A phenylalanine at the end of an accessible strand was the landmark of this site on the target, the N-terminal of MaoC-like dehydratase domain-containing protein from a Rhodobiaceae bacterium. A 72-residue minibinder was modelled against it. All structures and binding outcomes here were computational predictions, not experimental measurements.

Target sequence: MLNLNAINYEFPGDSFIIDKKTNELVSLSTGKQTSINIDNNDSHQIFSLIAMSHSGISLDELFKLLDFDVSKGPMLGQCDISFNSKIMLNQKYDVKGRIISLDHKKSKKIGDIDIVKFVVEIILEKEKIVSAEYTLILPC

Starting binder: METVKITIRLRRNGNPIEISRQVDDPFVPLGGSWEVFPARLLKVLAAALDELQEFGSDNVAEVRIVFPPEDR

Backbone model:
């Protein structure tokens, strides 16, 4: 049985800055070569997910918070990402997140499951820059 | 090999455009272990963004990634 008190739990959060060197290293490691060593302040769009690591909670910690037994085989169902603005180099961003919902569902294919949604947001001066909503499928 | 459905919604010249793609998910044979969820997301999103860069899109508004276990 999942911990219903986890609904609306706010993740610890953190802040991050992407410098030019880090952006170049990440761009190279994704297999993309950018010719951009000019005064381009845009970061690689993949930082929308890498910044999620600054949410302050790991998946293992999230499962423990939910009282979920990982041996039951959690599944990743869906990820929805909204880009409102570009993430700029040398700019400090805050990361916030929270558990949005816990819903129980009976599935003929899987049996009883719980559907957990959480969001991680990259914020500049109270404005959402990027928002990522994750849907986990947790067998009961 | 299993694929992941990616839906991308963007605006080009003020017009909303929706693009759907299927991307290979190399992690499906690993039985869906939760430890690889971050790596699965990074690989799939990177492939989607590479595809959009090649078409010259500068303004990605929304990306939806749907993994195969949901269809079972």
């Amino acid at each position: 049985m999942l911990n219903l008190n986890a609904i609306n739990y706010e993740f610890p959060g953190d802040s991050f800055i992407i410098d030019k060197k880090t952006n170049e290293l990440v761009s190279l490691s994704t297999g993309k070569q950018t010719s951009i060593n000019i005064d381009n302040n845009d970061s690689h769009q993949i930082f929308s997910l890498i910044a999620m690591s600054h949410s302050g909670i790991s998946l293992d910690e999230l499962f423990k918070l939910l009282d979920f037994d990982v041996s039951k085989g959690p599944m990743l169902g869906q990820c929805d990402i909204s880009f409102n603005s570009k993430i700029m180099l040398n700019q400090k961003y805050d990361v916030k997140g929270r558990i949005i919902s816990l819903d129980h569902k009976k599935s003929k294919k899987i049996g009883d499951i719980d559907i957990v949604k959480f969001v991680v947001e990259i914020i500049l001066e109270k404005e959402k820059i990027v928002s990522a909503e994750y849907t986990l499928i947790l067998p009961c | 090999m299993e694929t992941v459905k990616i839906t991308i919604r963007l605006r080009r010249n003020g017009n909303p455009i929706e693009i759907s793609r299927q991307v290979d998910d190399p992690f499906v044979p690993l039985g869906g272990s939760w430890e690889v969820f971050p790596a699965r997301l990074l690989k799939v999103l990177a492939a989607a963004l590479d595809e959009l860069q090649e078409f010259g899109s500068d303004n990605v508004a929304e990306v939806r990634i749907v993994f195969p276990p949901e269809d079972r």

That phenylalanine was the target's F83. The starting binder's third strand, with the adjoining F67, hydrogen bonded to the backbone of target G77, C79, I81 and F83. Its helix laid leucines against target I46 and L49, while its loop residues W34 and F37 covered a hydrophobic patch around target L59 and P74.

## Design 1

L42A+L49I ranked lower than the start, which remained the running best. In the binder's helix, L42 had reached target I46 and L49, but alanine reached only I46. Binder L49 had touched target Q45 and I46, whereas isoleucine kept only Q45. Thinner hydrophobic packing plausibly explained the result.

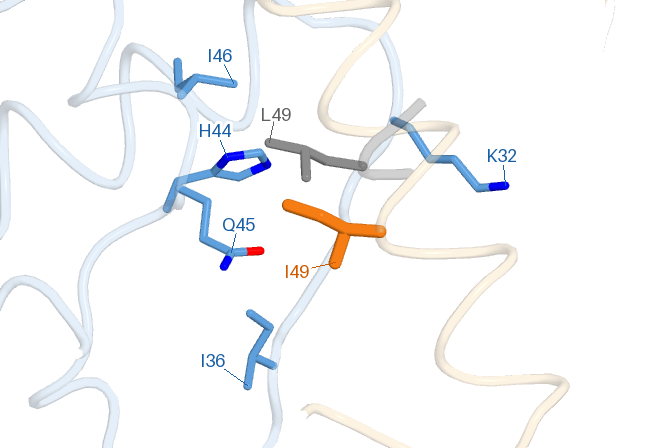
Binder L49I is shown near target H44, Q45 and I46, with the old side chain gray, the new one orange and target residues blue. Only one of the repeated predictions is pictured each time, with dashes for its possible hydrogen bonds; some don't hold up in repeat predictions, and the text doesn't count them.

## Design 2

D25S+W34Q+V66E was a better predicted binder and became the running best. W34 had spread over target L59, D60, F63, V70 and P74; glutamine instead formed a backbone hydrogen bond with L59. The binder repositioned, and its L30 took over from F37 against target L59, P74 and M75. Position 25 made no lasting contact either way, and E66 only grazed target Q78, where valine had rested. The loop rearrangement may have helped, though no replacement was tested alone.

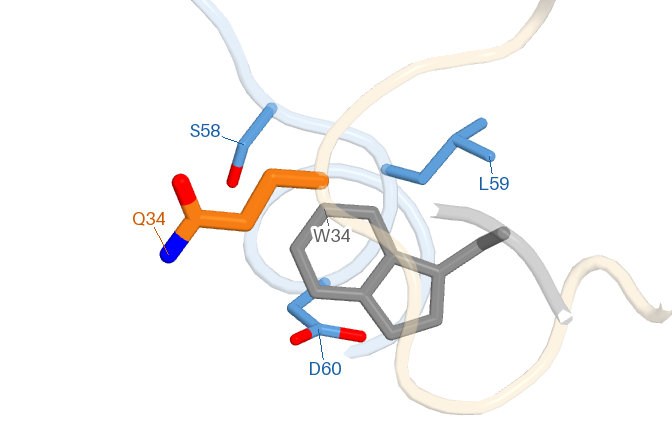
W34Q is shown beside target S58, L59 and D60, with the old binder overlaid on the new pose.

## Design 3

With G31R+N59M, predicted affinity increased sharply, and both were carried forward into the new running best. Binder N59 had hydrogen bonded to target K86. Methionine lay against F83 and K86 and formed a backbone hydrogen bond with S85, and its flexible, nonpolar chain probably suited the aromatic ring and the lysine's hydrocarbon stem. R31 held no contact where glycine had brushed target V70 and P74, but neighbouring binder P29 and L30 gained target L76 and L136, respectively. Either replacement could have contributed.

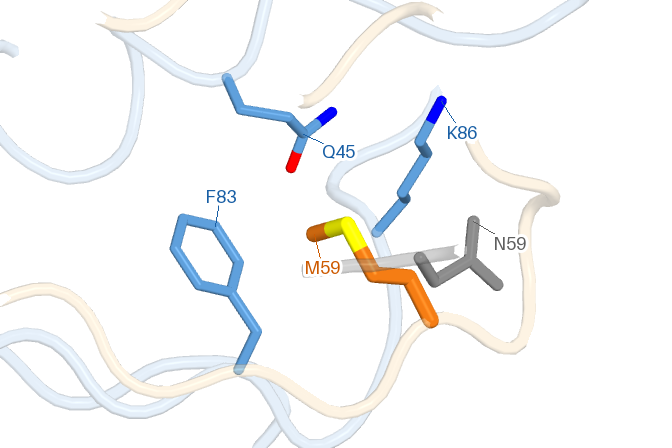
N59M is shown with target Q45, F83 and K86, the old binder superimposed on the new pose.

## Design 4

F27A+F37M+A47P ranked level with the running best and was not kept. M37 preserved the phenylalanine's contacts with target L49, L76 and Y134, suggesting that this pocket did not require a ring. Position 27 stayed off the interface, and helix position 47 remained marginal, near target T30.

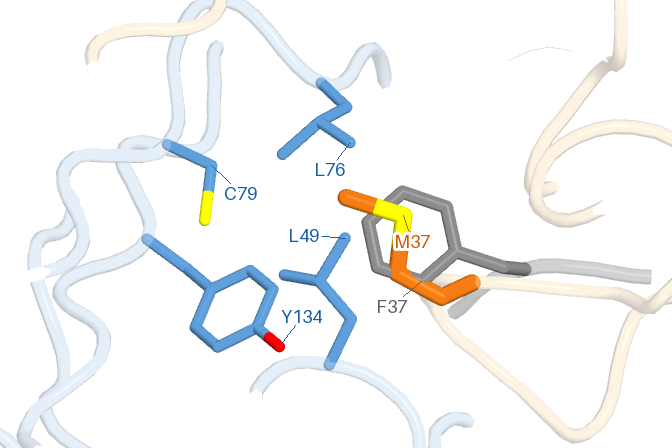
F37M is shown among target L49, L76, C79 and Y134.

## Design 5

A46L+A61M was expected to hurt badly. Binder L46 still touched target I46 but lost the alanine's backbone hydrogen bond to H44. M61 kept its strand pairing with target F83 but no longer packed against it, and the binder moved. One or both alanines may have occupied spaces too tight for larger side chains.

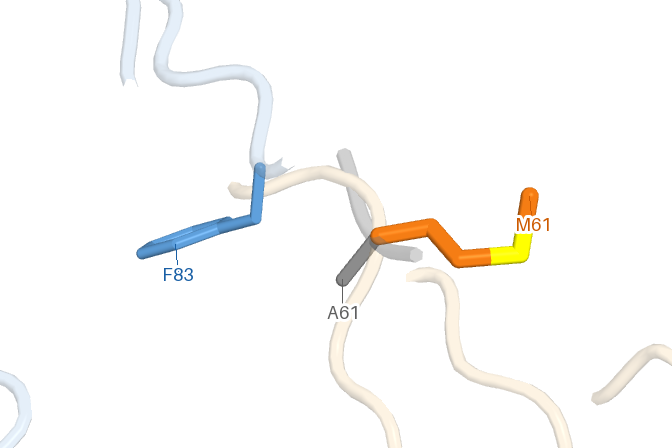
A61M is shown next to target F83.

## Design 6

V28P+P38L ranked far worse than the running best. Neither loop position held a contact before or after, yet the binder settled differently and its L30 left target L59 and L136. Proline restricts the backbone, so adding one and removing another may have reshaped the loop.

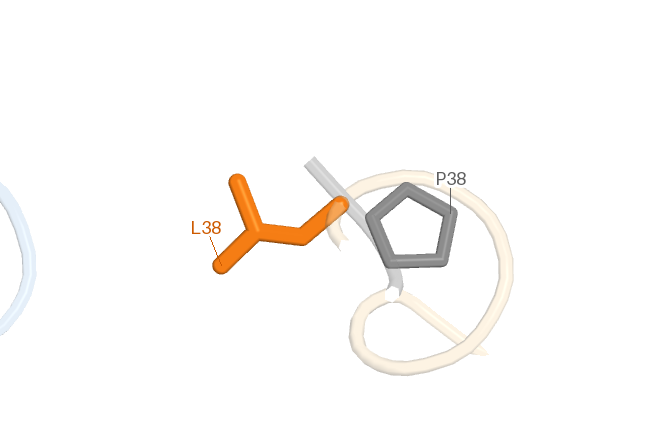
P38L is shown with no target residue close enough to draw.

## Design 7

Predicted affinity also decreased steeply with P38L+R72N. Again, the old and new residues stayed clear of the target, while the binder shifted and its P29 and L30 lost hydrophobic partners. The shared P38L became a suspect, though local contacts offered no explanation.

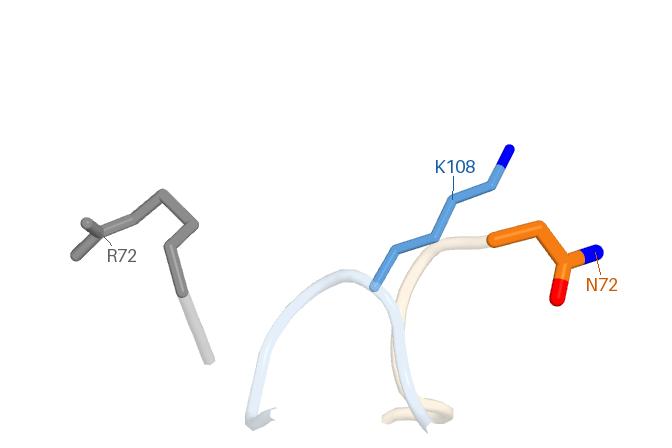
R72N is shown near target K108, with the old binder overlaid on the new pose.

## Design 8

K43R+M59L+V63H was a much poorer predicted binder. Binder K43 had rested on target S29, M59 on F83 and K86, and V63 on I81 and F83. The variant could not be placed reliably, so its contacts were unknown. A polar histidine might have fitted poorly in the valine's hydrophobic position.

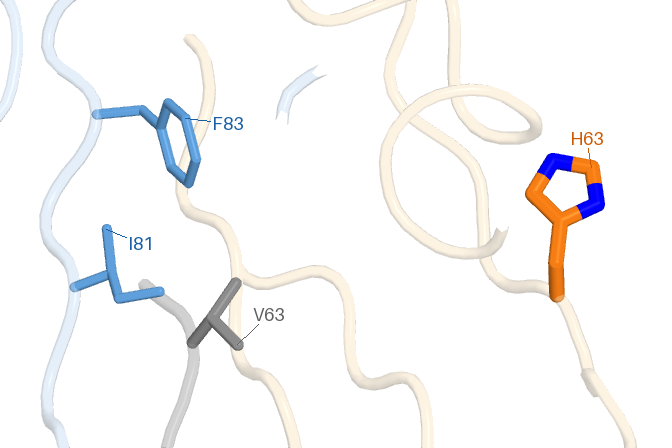
V63H is shown with target I81 and F83, the variant superimposed on the earlier design's pose.

## Design 9

P38L+P68D ranked much lower. This time L38 reached target M52 and S53, while position 68 remained out of contact. However, the binder moved and its Q34 lost the backbone bond to target L59. Every design containing P38L fared badly, hinting that the proline supported the loop's shape, although it was never replaced alone.

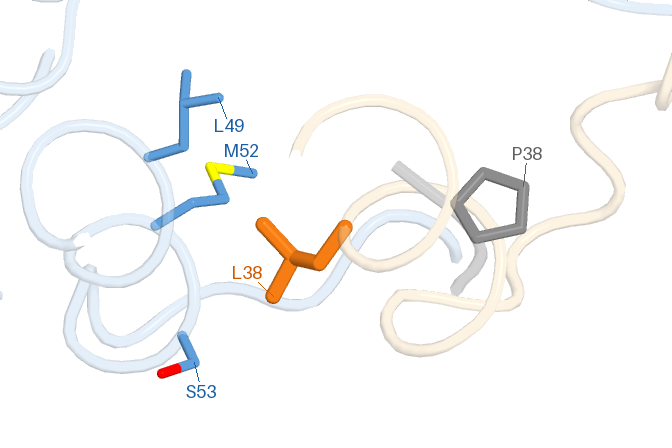
P38L is shown by target L49, M52 and S53, with the old binder overlaid on the new pose.

## Design 10

V28P+R72N was expected to hurt considerably. P28, like the valine, made no contact, and N72 merely brushed target K108 and K109. Binder Q34 lost its bond to target L59, but the contacts did little to explain so large a drop. Since this pair ranked poorly with P38 intact, P38L could not take sole blame for designs 6 and 7.

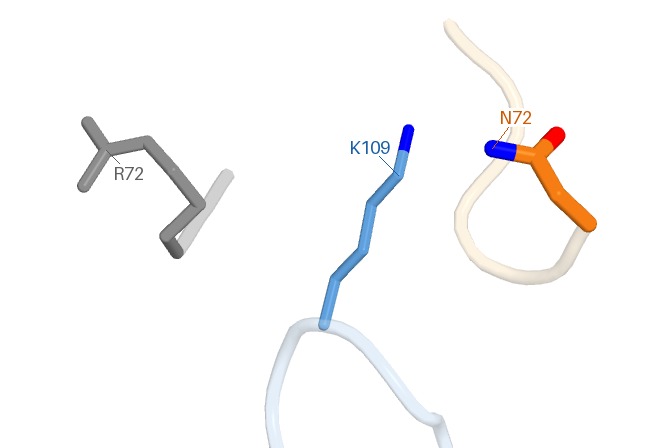
R72N is shown near target K109, the old binder superimposed on the new pose.

## Design 11

P29R+V60I left predicted affinity essentially unchanged, and the running best stood. Arginine gave up the proline's contact with target L76, but binder V28 filled in. I60 gained a backbone hydrogen bond to target Q45, where valine had only skimmed F83 and N84. Gains and losses may have cancelled.

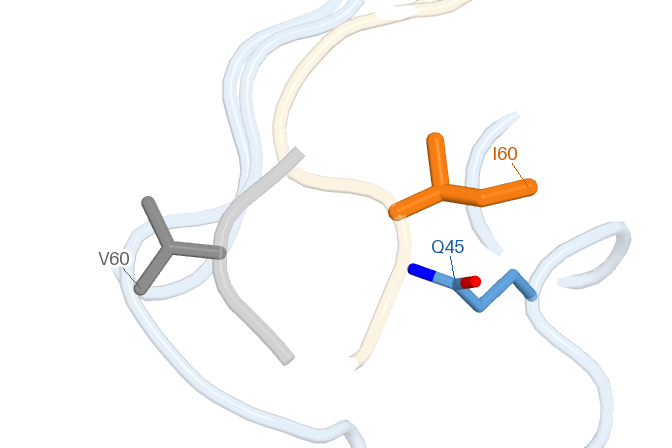
V60I is shown beside target Q45, with the old binder overlaid on the new pose.

## Design 12

Q53A+I65A+F67M ranked far lower. Binder Q53 had hydrogen bonded to the backbone of target S43 and Q45, which alanine's side chain cannot do. I65 had paired with target C79, and F67 with G77 while covering L76; neither replacement held a contact. The binder adopted a different pose, possibly because helix and strand anchors were weakened together.

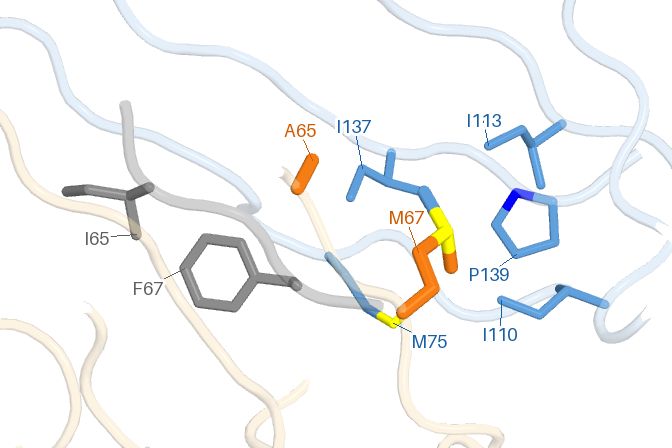
I65A and F67M are shown near target M75, I110, I113, I137 and P139, the old binder superimposed on the new pose.

## Design 13

With A46Q+M59W, predicted affinity decreased greatly. Q46 traded the alanine's contacts with target H44 and I46 for T30. W59 lay against target F83, S85 and K86 but lacked methionine's backbone bond to S85, and the binder shifted. As in design 5, extra bulk may have prevented a close fit.

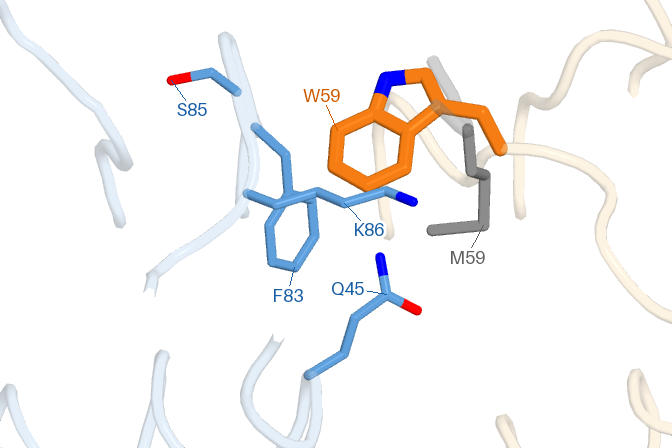
M59W is shown with target Q45, F83, S85 and K86, the old binder overlaid on the new pose.

## Design 14

S57K+M59L ranked about the same as the running best and was not adopted. K57 retained the serine's backbone bond to target K86 and its contact with M88. Binder L59 reproduced methionine's contacts with target F83, S85 and K86. A medium-sized hydrophobic residue apparently sufficed, which pointed to K43R or V63H as the likelier problem in design 8.

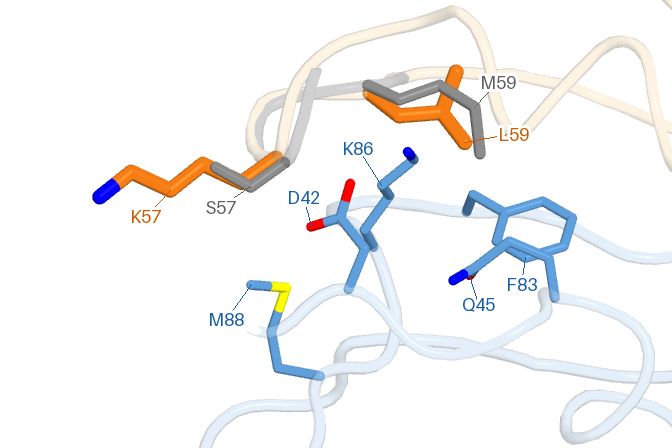
S57K and M59L are shown among target D42, Q45, F83, K86 and M88.

## Design 15

L49N+D50Q+S57Q was a far poorer predicted binder. Binder N49 turned to target H44, abandoning the leucine's hydrophobic contact with I46. Q50 lost the aspartate's contacts with target K32 and H44, and Q57 no longer bonded to K86. The binder moved, and losing both nonpolar packing and a negative charge near a lysine may have contributed.

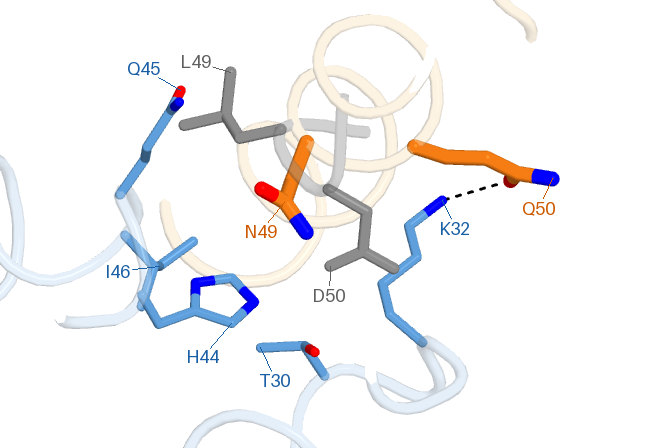
L49N and D50Q are shown near target T30, K32, H44, Q45 and I46.

## Design 16

K43R+S57A+A61I ranked much worse. R43 lost the lysine's contact with target S29, and A57 let go of K86 and M88. I61, like methionine earlier, kept the backbone bond to target F83 without the packing. This was consistent with limited room at position 61, though the other replacements clouded that inference.

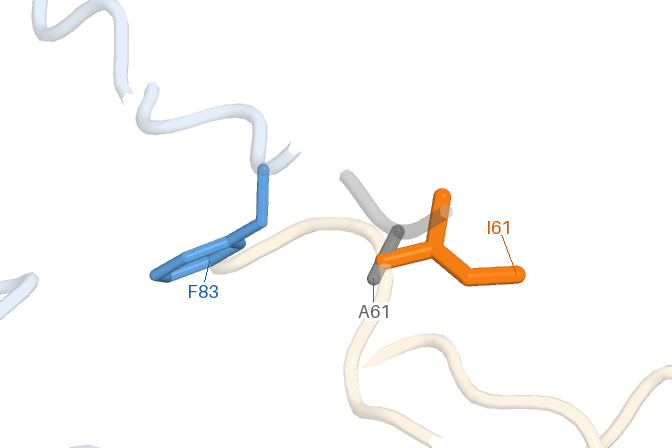
A61I is shown next to target F83.

## Design 17

Predicted affinity decreased markedly with L52V+E66M. Binder L52 had bridged target Q45 and F83 and bonded through its backbone to K86; valine did none of this. M66, like glutamate, only grazed target G77 and Q78. The shorter valine, which also suits helices less well, seemed the likelier cause.

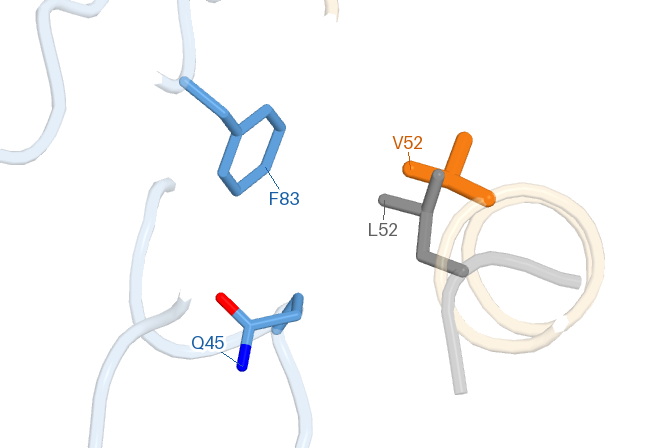
L52V is shown with target Q45 and F83.

## What the predictions favored

Design 3 was the overall best, ranking far higher than the start and carrying D25S+G31R+W34Q+N59M+V66E.

Final binder: METVKITIRLRRNGNPIEISRQVDSPFVPLRGSQEVFPARLLKVLAAALDELQEFGSDMVAEVRIEFPPEDR

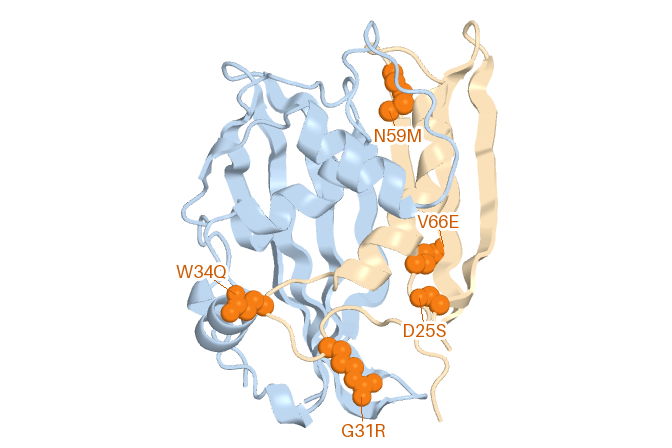
The final complex is shown with the target pale blue, the binder pale orange and side chains that differ from the start as orange spheres.

The predictions favored a binder that paired with the target's strand from G77 to F83, continued its backbone bonds to S85 and K86, and surrounded F83 with closely fitting nonpolar side chains. That meant leucine at binder position 52, methionine or leucine at 59, alanine at 61 and valine at 63.

Target I46 was best matched by binder L42, A46 and L49, with D50 and Q53 serving the polar rim at target K32 and S43 to Q45. Target L76 and its neighbours suited hydrophobic residues: binder L30, F67, and phenylalanine or methionine at 37.

Because replacements came in groups, the warnings remained inferences. The predictions argued against enlarging binder positions 46 and 61, shortening 42 and 52, placing polar residues at 49 and 63, stripping the anchors at 53, 65 and 67, or removing the proline at 38, even though it lay off the final interface.